# Designing a minibinder against ALG13

ALG13 is a subunit of a UDP-N-acetylglucosamine transferase, here from calyptrate flies. Its binding site is mostly helical, with hydrophobic patches bordered by loops and charged side chains.

Target sequence: MTPPITTVYVTVGSTKFDSLIREMTSDDILQLLKKKGCKHLILQVGKGNKVDEAAIAAKHGIQVEQYDFKIEPKRMDIINSDLVVGHAGAGTCLDILTARKLGVLVINDQLMNNHQQELALHMKKEGYLQCCTVNELKTALESVLVDKQNTYEPGKNMDKFVEFMDNLLVN

Starting binder: MSEIRERARRIAAGATDEEARKRVEDAFEAFIEEVGLSEGDRIALQLLMNLVGELIDEEIKEENR

Co-folded model of the target and the binder:
């Protein structure tokens, strides 16, 4: 038995990914999220367009918060969520993994380059995150609670990573 | 982790030409081979490599605006 997904955080980083935002606010997806216990939906829309929060609340009973960019509170939105649905940026992946959250990475076939697609598929292959296209999102959301995700554990070499990066900055 | 992201941004700011970018990529690959490889170390390094690459791309776009 899996716990309810009370809070869902959707993030597109600094990109414009309106098809993701539109799909995550479609009637089919909102009904699915409500079935899974969703009461709060937070949309970080980046350079994209905002949605009608009041219409969603009236029709589905899900409270919507949305914003384009935040500096500090973005990390808190991830920490306070039960599920993150995000673009396949490396920073987003890292934030989801280090916060140990359920995550679905969504590939934008029209706007993203091959690096983000390769990253998303690698995270899925290794069992850390689900990944899908926008059209596959309902299926991915149905399965994210059924499939166990591997827990990311930081390695013991973090001090060496910091030293390595500092050496790159000096040279 | 925020300290690592800040370092990644600074590395990317200095690596917008192709020769500098290749040096950064080669350095990451060499470091991965040196460090001995728990699964967590591999994932972290791959994410950092991809993050630096994405930040380099953003810097290039801003320079071309």
């Amino acid at each position: 038995m899996t716990p309810p997904i009370t809070t869902v955080y959707v993030t597109v980083g600094s990109t414009k990914f309106d098809s993701l935002i539109r799909e995550m606010t479609s009637d089919d997806i909102l009904q699915l999220l409500k079935k899974k216990g969703c009461k709060h939906l937070i949309l970080q829309v980046g350079k994209g367009n905002k949605v009608d929060e009041a219409a969603i609340a009236a029709k589905h009973g899900i409270q919507v918060e949305q914003y384009d960019f935040k500096i500090e509170p973005k990390r808190m939105d991830i920490i306070n969520s039960d599920l993150v649905v995000g673009h396949a940026g490396a920073g987003t992946c890292l934030d989801i993994l280090t916060a140990r959250k359920l995550g679905v990475l969504v590939i934008n076939d029209q706007l993203m380059n091959n690096h983000q697609q390769e990253l998303a598929l690698h995270m899925k292959k290794e069992g850390y995150l689900q990944c899908c296209t926008v059209n596959e999102l309902k299926t991915a959301l149905e399965s994210v609670l059924v499939d166990k995700q591997n827990t990311y554990e930081p390695g013991k070499n973090m001090d060496k990573f910091v030293e390595f990066m500092d050496n790159l900055l000096v040279n | 982790m925020s300290e690592i992201r800040e370092r990644a941004r600074r590395i990317a700011a200095g690596a917008t030409d192709e020769e500098a970018r290749k040096r950064v990529e080669d350095a990451f690959e060499a470091f991965i081979e040196e460090v001995g490889l728990s699964e967590g170390d591999r994932i972290a390094l791959q994410l950092l490599m991809n993050l630096v690459g994405e930040l380099i791309d953003e810097e290039i776009k801003e320079e071309n605006r």

The binder has three helices and 65 residues, so any higher residue number belongs to the target. Each candidate is compared with the parent sequence, the best design so far, which is kept unless a candidate improves on it. Nothing here has been assayed; all structures and effects on binding are computed.

## A to G at position 8, A to S at position 44

The G8 and S44 changes are predicted to hurt binding. In the parent sequence, A8 grazes target M165, and A44 grazes Y152 and F161. The candidate has no reliable placement on the target. Both changes lower helix propensity, which may contribute.

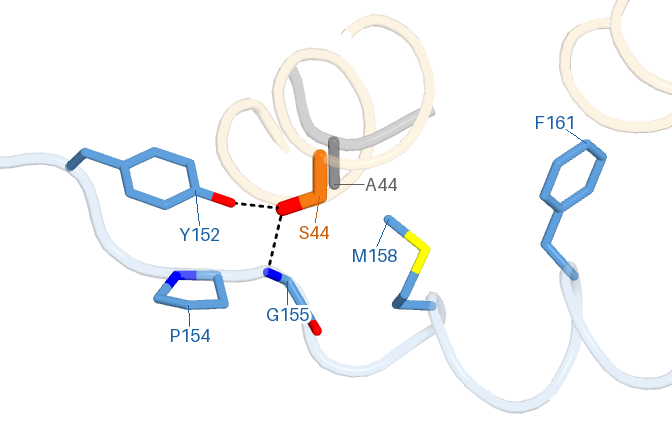
A to S at position 44 near target Y152 and F161, with the old side chain gray, the new one orange and target residues blue. Each close-up shows one of several predicted models, with close polar atoms joined by dashes; the text goes by what most predictions agree on, which may be fewer bonds.

## M to W at position 1, E to L at position 54

The binder with W1 and L54 is a much weaker predicted hit than the parent sequence. M1 rests against target L94 and T98, while E54 hydrogen-bonds to the A90 backbone. The candidate's position is uncertain; tryptophan's bulk or leucine's nonpolar side chain could be responsible.

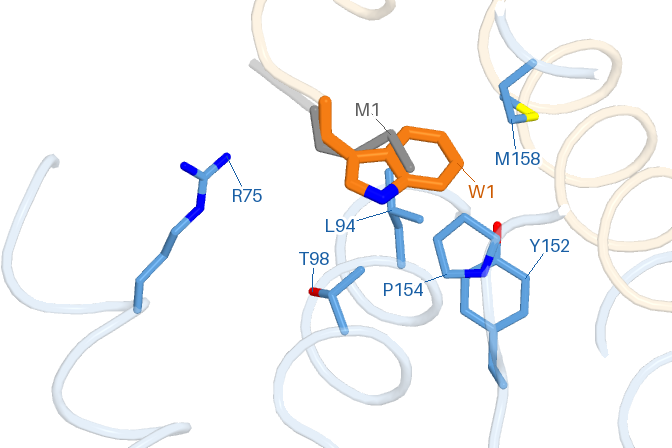
M to W at position 1, with target L94, T98 and Y152.

## L to F at position 45

The F45 variant's affinity is estimated to be lower than that of the parent sequence. Both side chains meet target F161, so the contacts offer little explanation. An aromatic partner does not automatically call for another ring.

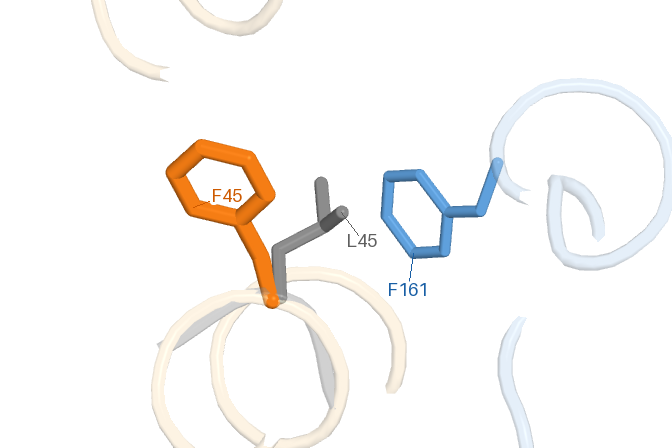
L to F at position 45, with target F161.

## G to T at position 36, Q to S at position 46

Grafting T36 and S46 onto the parent sequence loosens its modelled grip. Loop position 36 makes no lasting target contact either way, and position 46 trades a glancing contact with H122 for one with L119. Packing is lost elsewhere, including binder I4 against target M165.

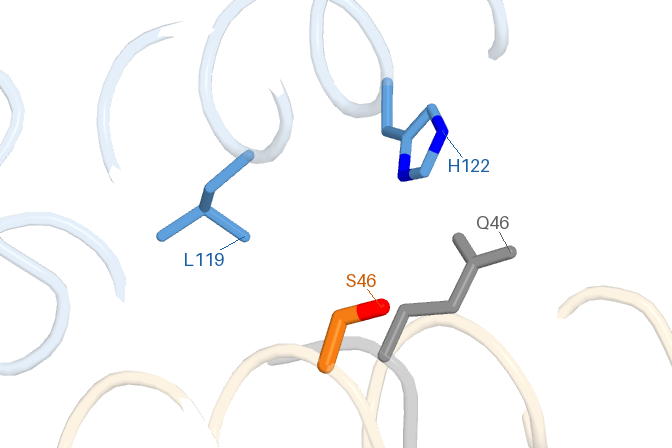
Q to S at position 46, with target L119 and H122.

## F to P at position 31, L to F at position 51

The P31 and F51 changes are expected to hurt binding, and the candidate cannot be placed with confidence. F31 lies against target K160, F161 and F164, whereas L51 only brushes A90 and G91. Proline removes the ring and may distort helix 2, though F51 could also contribute.

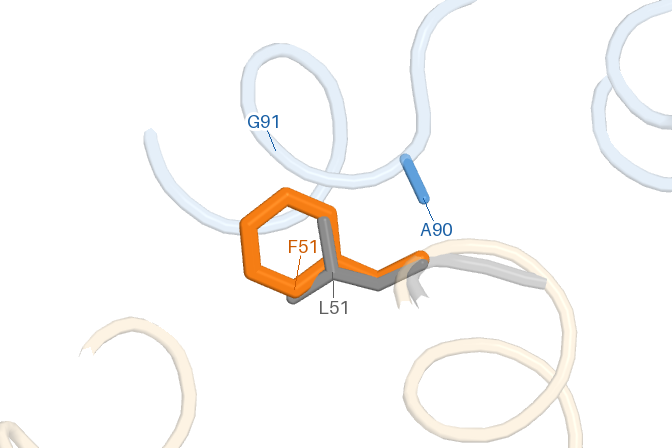
L to F at position 51, with target A90 and G91.

## F to Y at position 31, G to L at position 40

The binder with Y31 and L40 is a comparable predicted hit to the parent sequence. The binder shifts, and Y31 keeps target F161 and hydrogen-bonds to the N157 backbone but leaves K160 and F164. L40, like glycine, only skims the target. Gains and losses may cancel.

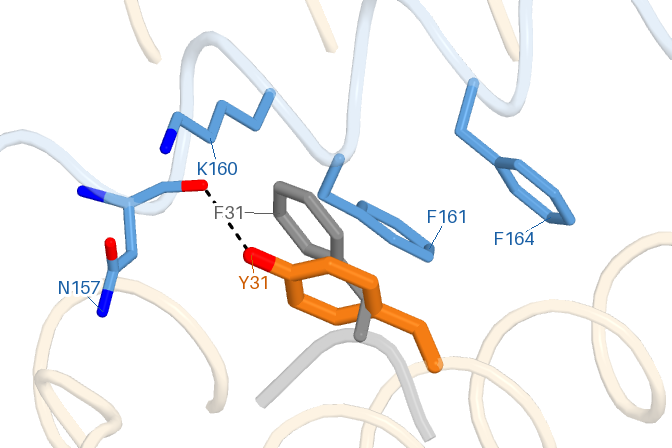
F to Y at position 31, with target N157, K160, F161 and F164.

## I to V at position 4, R to K at position 5

The V4 and K5 variant's affinity is estimated to be lower, and its placement is unresolved. I4 contacts target M158 and M165; R5 forms a salt bridge with D95 and a hydrogen bond to the G91 backbone. Valine is shorter and lysine lacks arginine's branched donor group, so either change could matter.

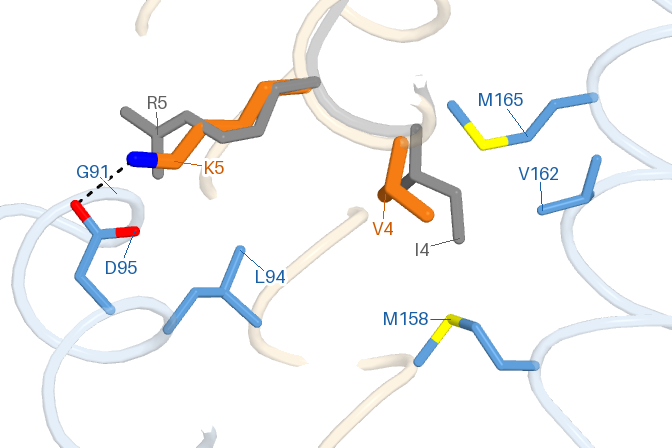
I to V at position 4 and R to K at position 5, with target G91, D95, M158 and M165.

## R to H at position 7, L to Y at position 51

Introducing H7 and Y51 loosens the predicted grip and leaves no dependable model of the complex. R7 lies along target V162, M165 and L169 and pairs with D166. Shorter, mostly uncharged histidine probably cannot replace that salt bridge, and tyrosine may crowd target A90.

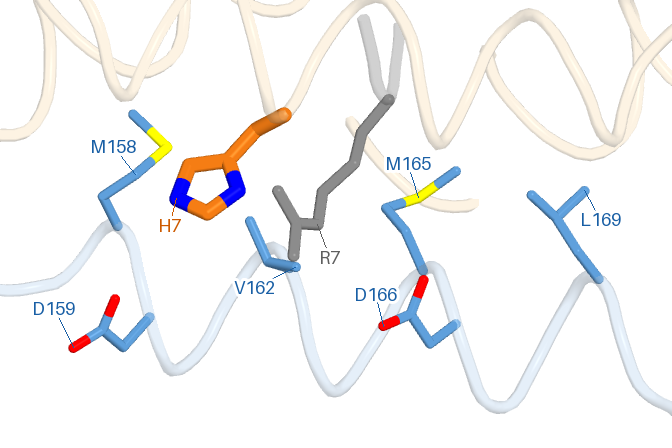
R to H at position 7, with target V162, M165, D166 and L169.

## R to E at position 10

The E10 change is predicted to be neutral for binding. Arginine's packing on target L169 gives way to a like-charge approach to D166. New contacts elsewhere, such as binder M1 with target Y152, may compensate.

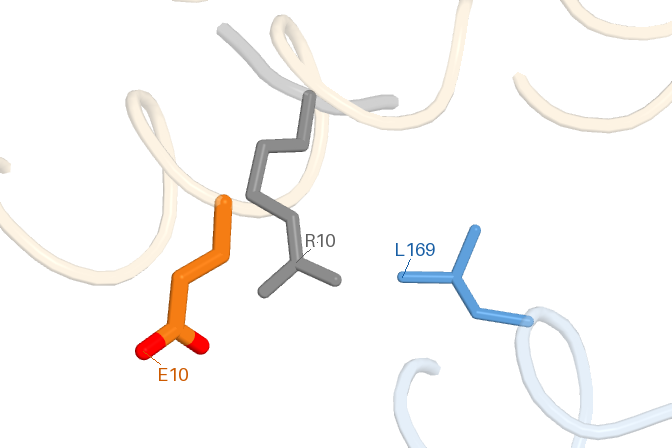
R to E at position 10, with target L169.

## R to E at position 10, G to K at position 40

The binder with E10 and K40 is a stronger predicted hit and becomes the parent sequence. Where G40 merely grazes the target loop, K40 packs against Y152 and hydrogen-bonds to it through the backbone. E10 has no persistent contact and is neutral alone, which points to lysine as the source of the gain.

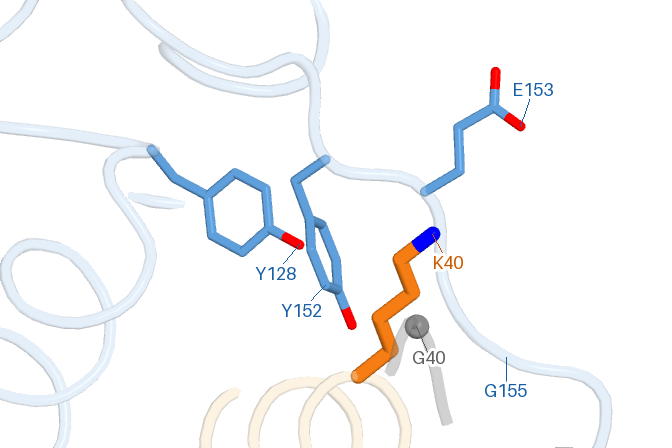
G to K at position 40, with target Y128, Y152, E153 and G155.

## I to V at position 11

The V11 variant's affinity is estimated to be far lower than that of the parent sequence. Valine retains isoleucine's partners, target M165 and L169, and adds L168, so these contacts do not explain the drop. The smaller side chain may fill the patch less well.

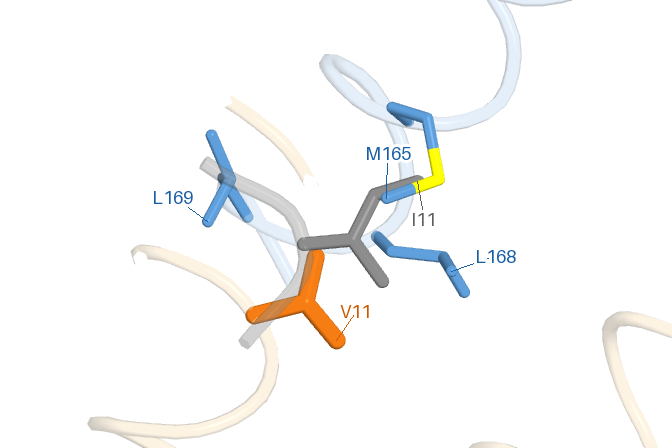
I to V at position 11, with target M165, L168 and L169.

## M to L at position 1, F to Y at position 31

Grafting L1 and Y31 onto the parent sequence loosens its computed grip. L1 keeps methionine's partners, including target L94 and Y152, and Y31 stays against F161 and F164. The cause is not evident from the contacts.

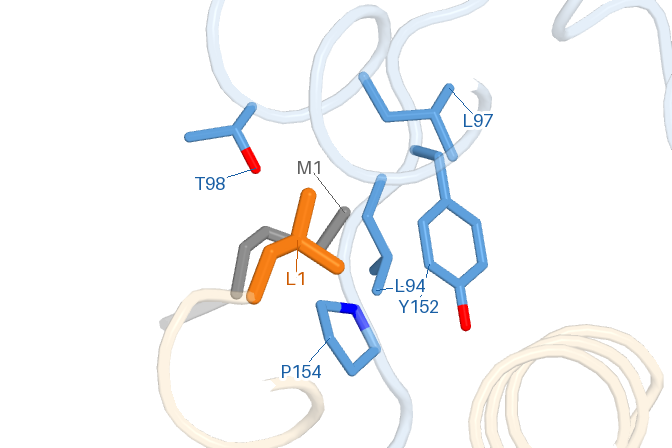
M to L at position 1, with target L94, L97, T98, Y152 and P154.

## F to W at position 28, Q to F at position 46

The W28 and F46 changes are predicted to hurt binding severely, and no trustworthy placement emerges. F28 sits against target F161 and M165, where tryptophan may be too large. Q46 hydrogen-bonds to H122, which phenylalanine's side chain cannot do.

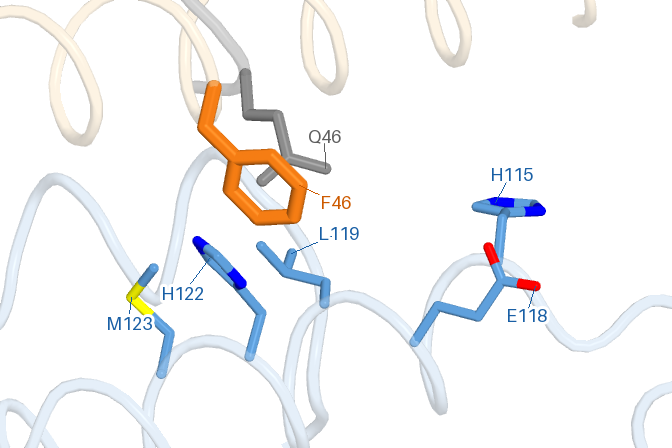
Q to F at position 46, with target E118, L119 and H122.

## M to R at position 49

The binder with R49 is a stronger predicted hit and becomes the parent sequence. Methionine scarcely reaches target H115; arginine packs against it and forms a salt bridge with E118. A long, positive side chain appears to suit this acidic spot.

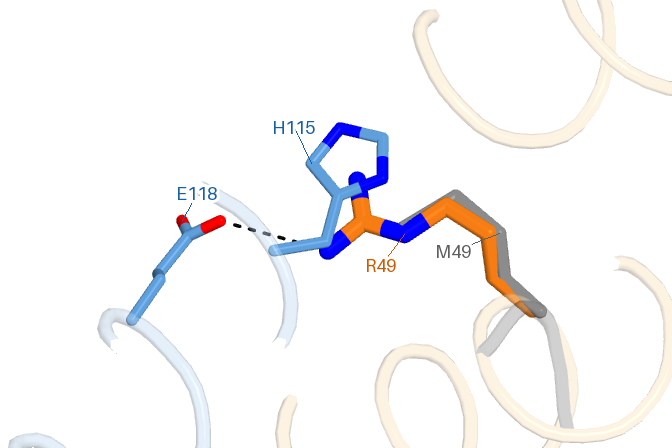
M to R at position 49, with target H115 and E118.

## Q to K at position 46, G to L at position 53

The K46 and L53 variant's affinity is estimated to be higher, and both changes are carried forward. Q46 hydrogen-bonds to target E118 and H122; lysine keeps the H122 bond and forms a salt bridge with E118. L53 just brushes H115 but may stabilize helix 3 better than glycine, so the credit cannot be divided.

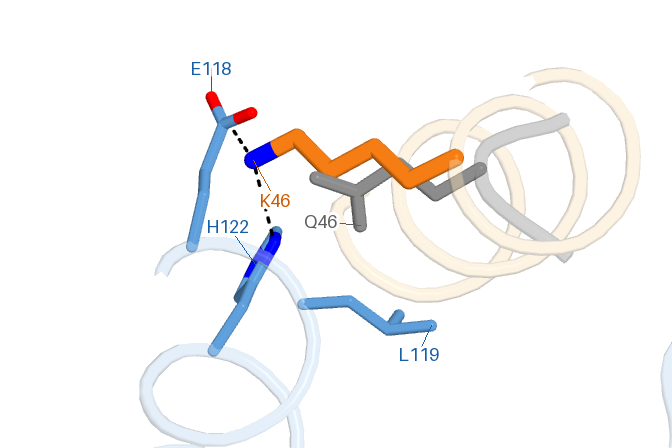
Q to K at position 46, with target E118, L119 and H122.

## A to V at position 44, K to T at position 46

Introducing V44 and T46 greatly loosens the modelled grip. Threonine touches target L119 but gives up lysine's bonds to E118 and H122. Valine packs against Y152 but loses alanine's backbone hydrogen bond to it and the F161 contact. Either loss may be costly.

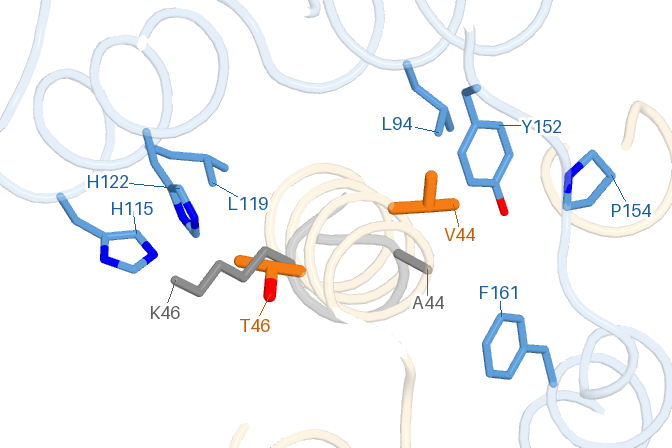
A to V at position 44 and K to T at position 46, with target L119, H122, Y152 and F161.

## K to R at position 46, E to D at position 54

The R46 and D54 changes are predicted to hurt binding. Arginine keeps the salt bridge to target E118 but loses the hydrogen bond to H122. Aspartate retains bonds to A90 and Q116 and adds H115, yet no longer packs against G89 and A90. Side-chain shape seems to matter alongside charge.

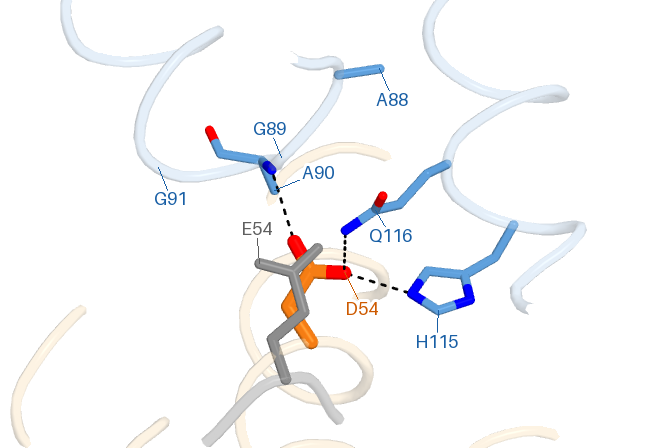
E to D at position 54, with target G89, A90, H115 and Q116.

## What the predictions favor

The best design carries E10, K40, K46, R49 and L53. It has a confidently modelled interface and is predicted to bind far better than the starting binder.

Final sequence: MSEIRERAREIAAGATDEEARKRVEDAFEAFIEEVGLSEKDRIALKLLRNLVLELIDEEIKEENR

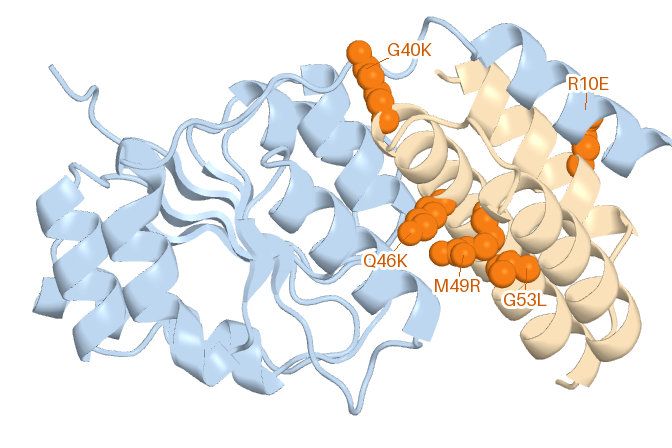
The final complex, with the target pale blue, the binder pale orange and changed side chains as orange spheres.

The predictions favor hydrophobic side chains against the target helix spanning F161 to L169: isoleucine at binder positions 4 and 11, phenylalanine at 28 and 31, and leucine at 45. M1 covers target L94 and T98, while K40 and the small A44 engage Y152.

Around this core, they favor long, charged side chains: K46 and R49 at target E118, R5 at D95, R7 at D166, and E54 at A90 and Q116. Several of these preferences rest on paired changes and remain tentative.

The models argue against shortening I11, enlarging L45, or placing short or aromatic residues at position 46. Proline in helix 2 and rings at position 51 also look risky. Even conservative changes can lower predicted affinity while preserving the same contacts.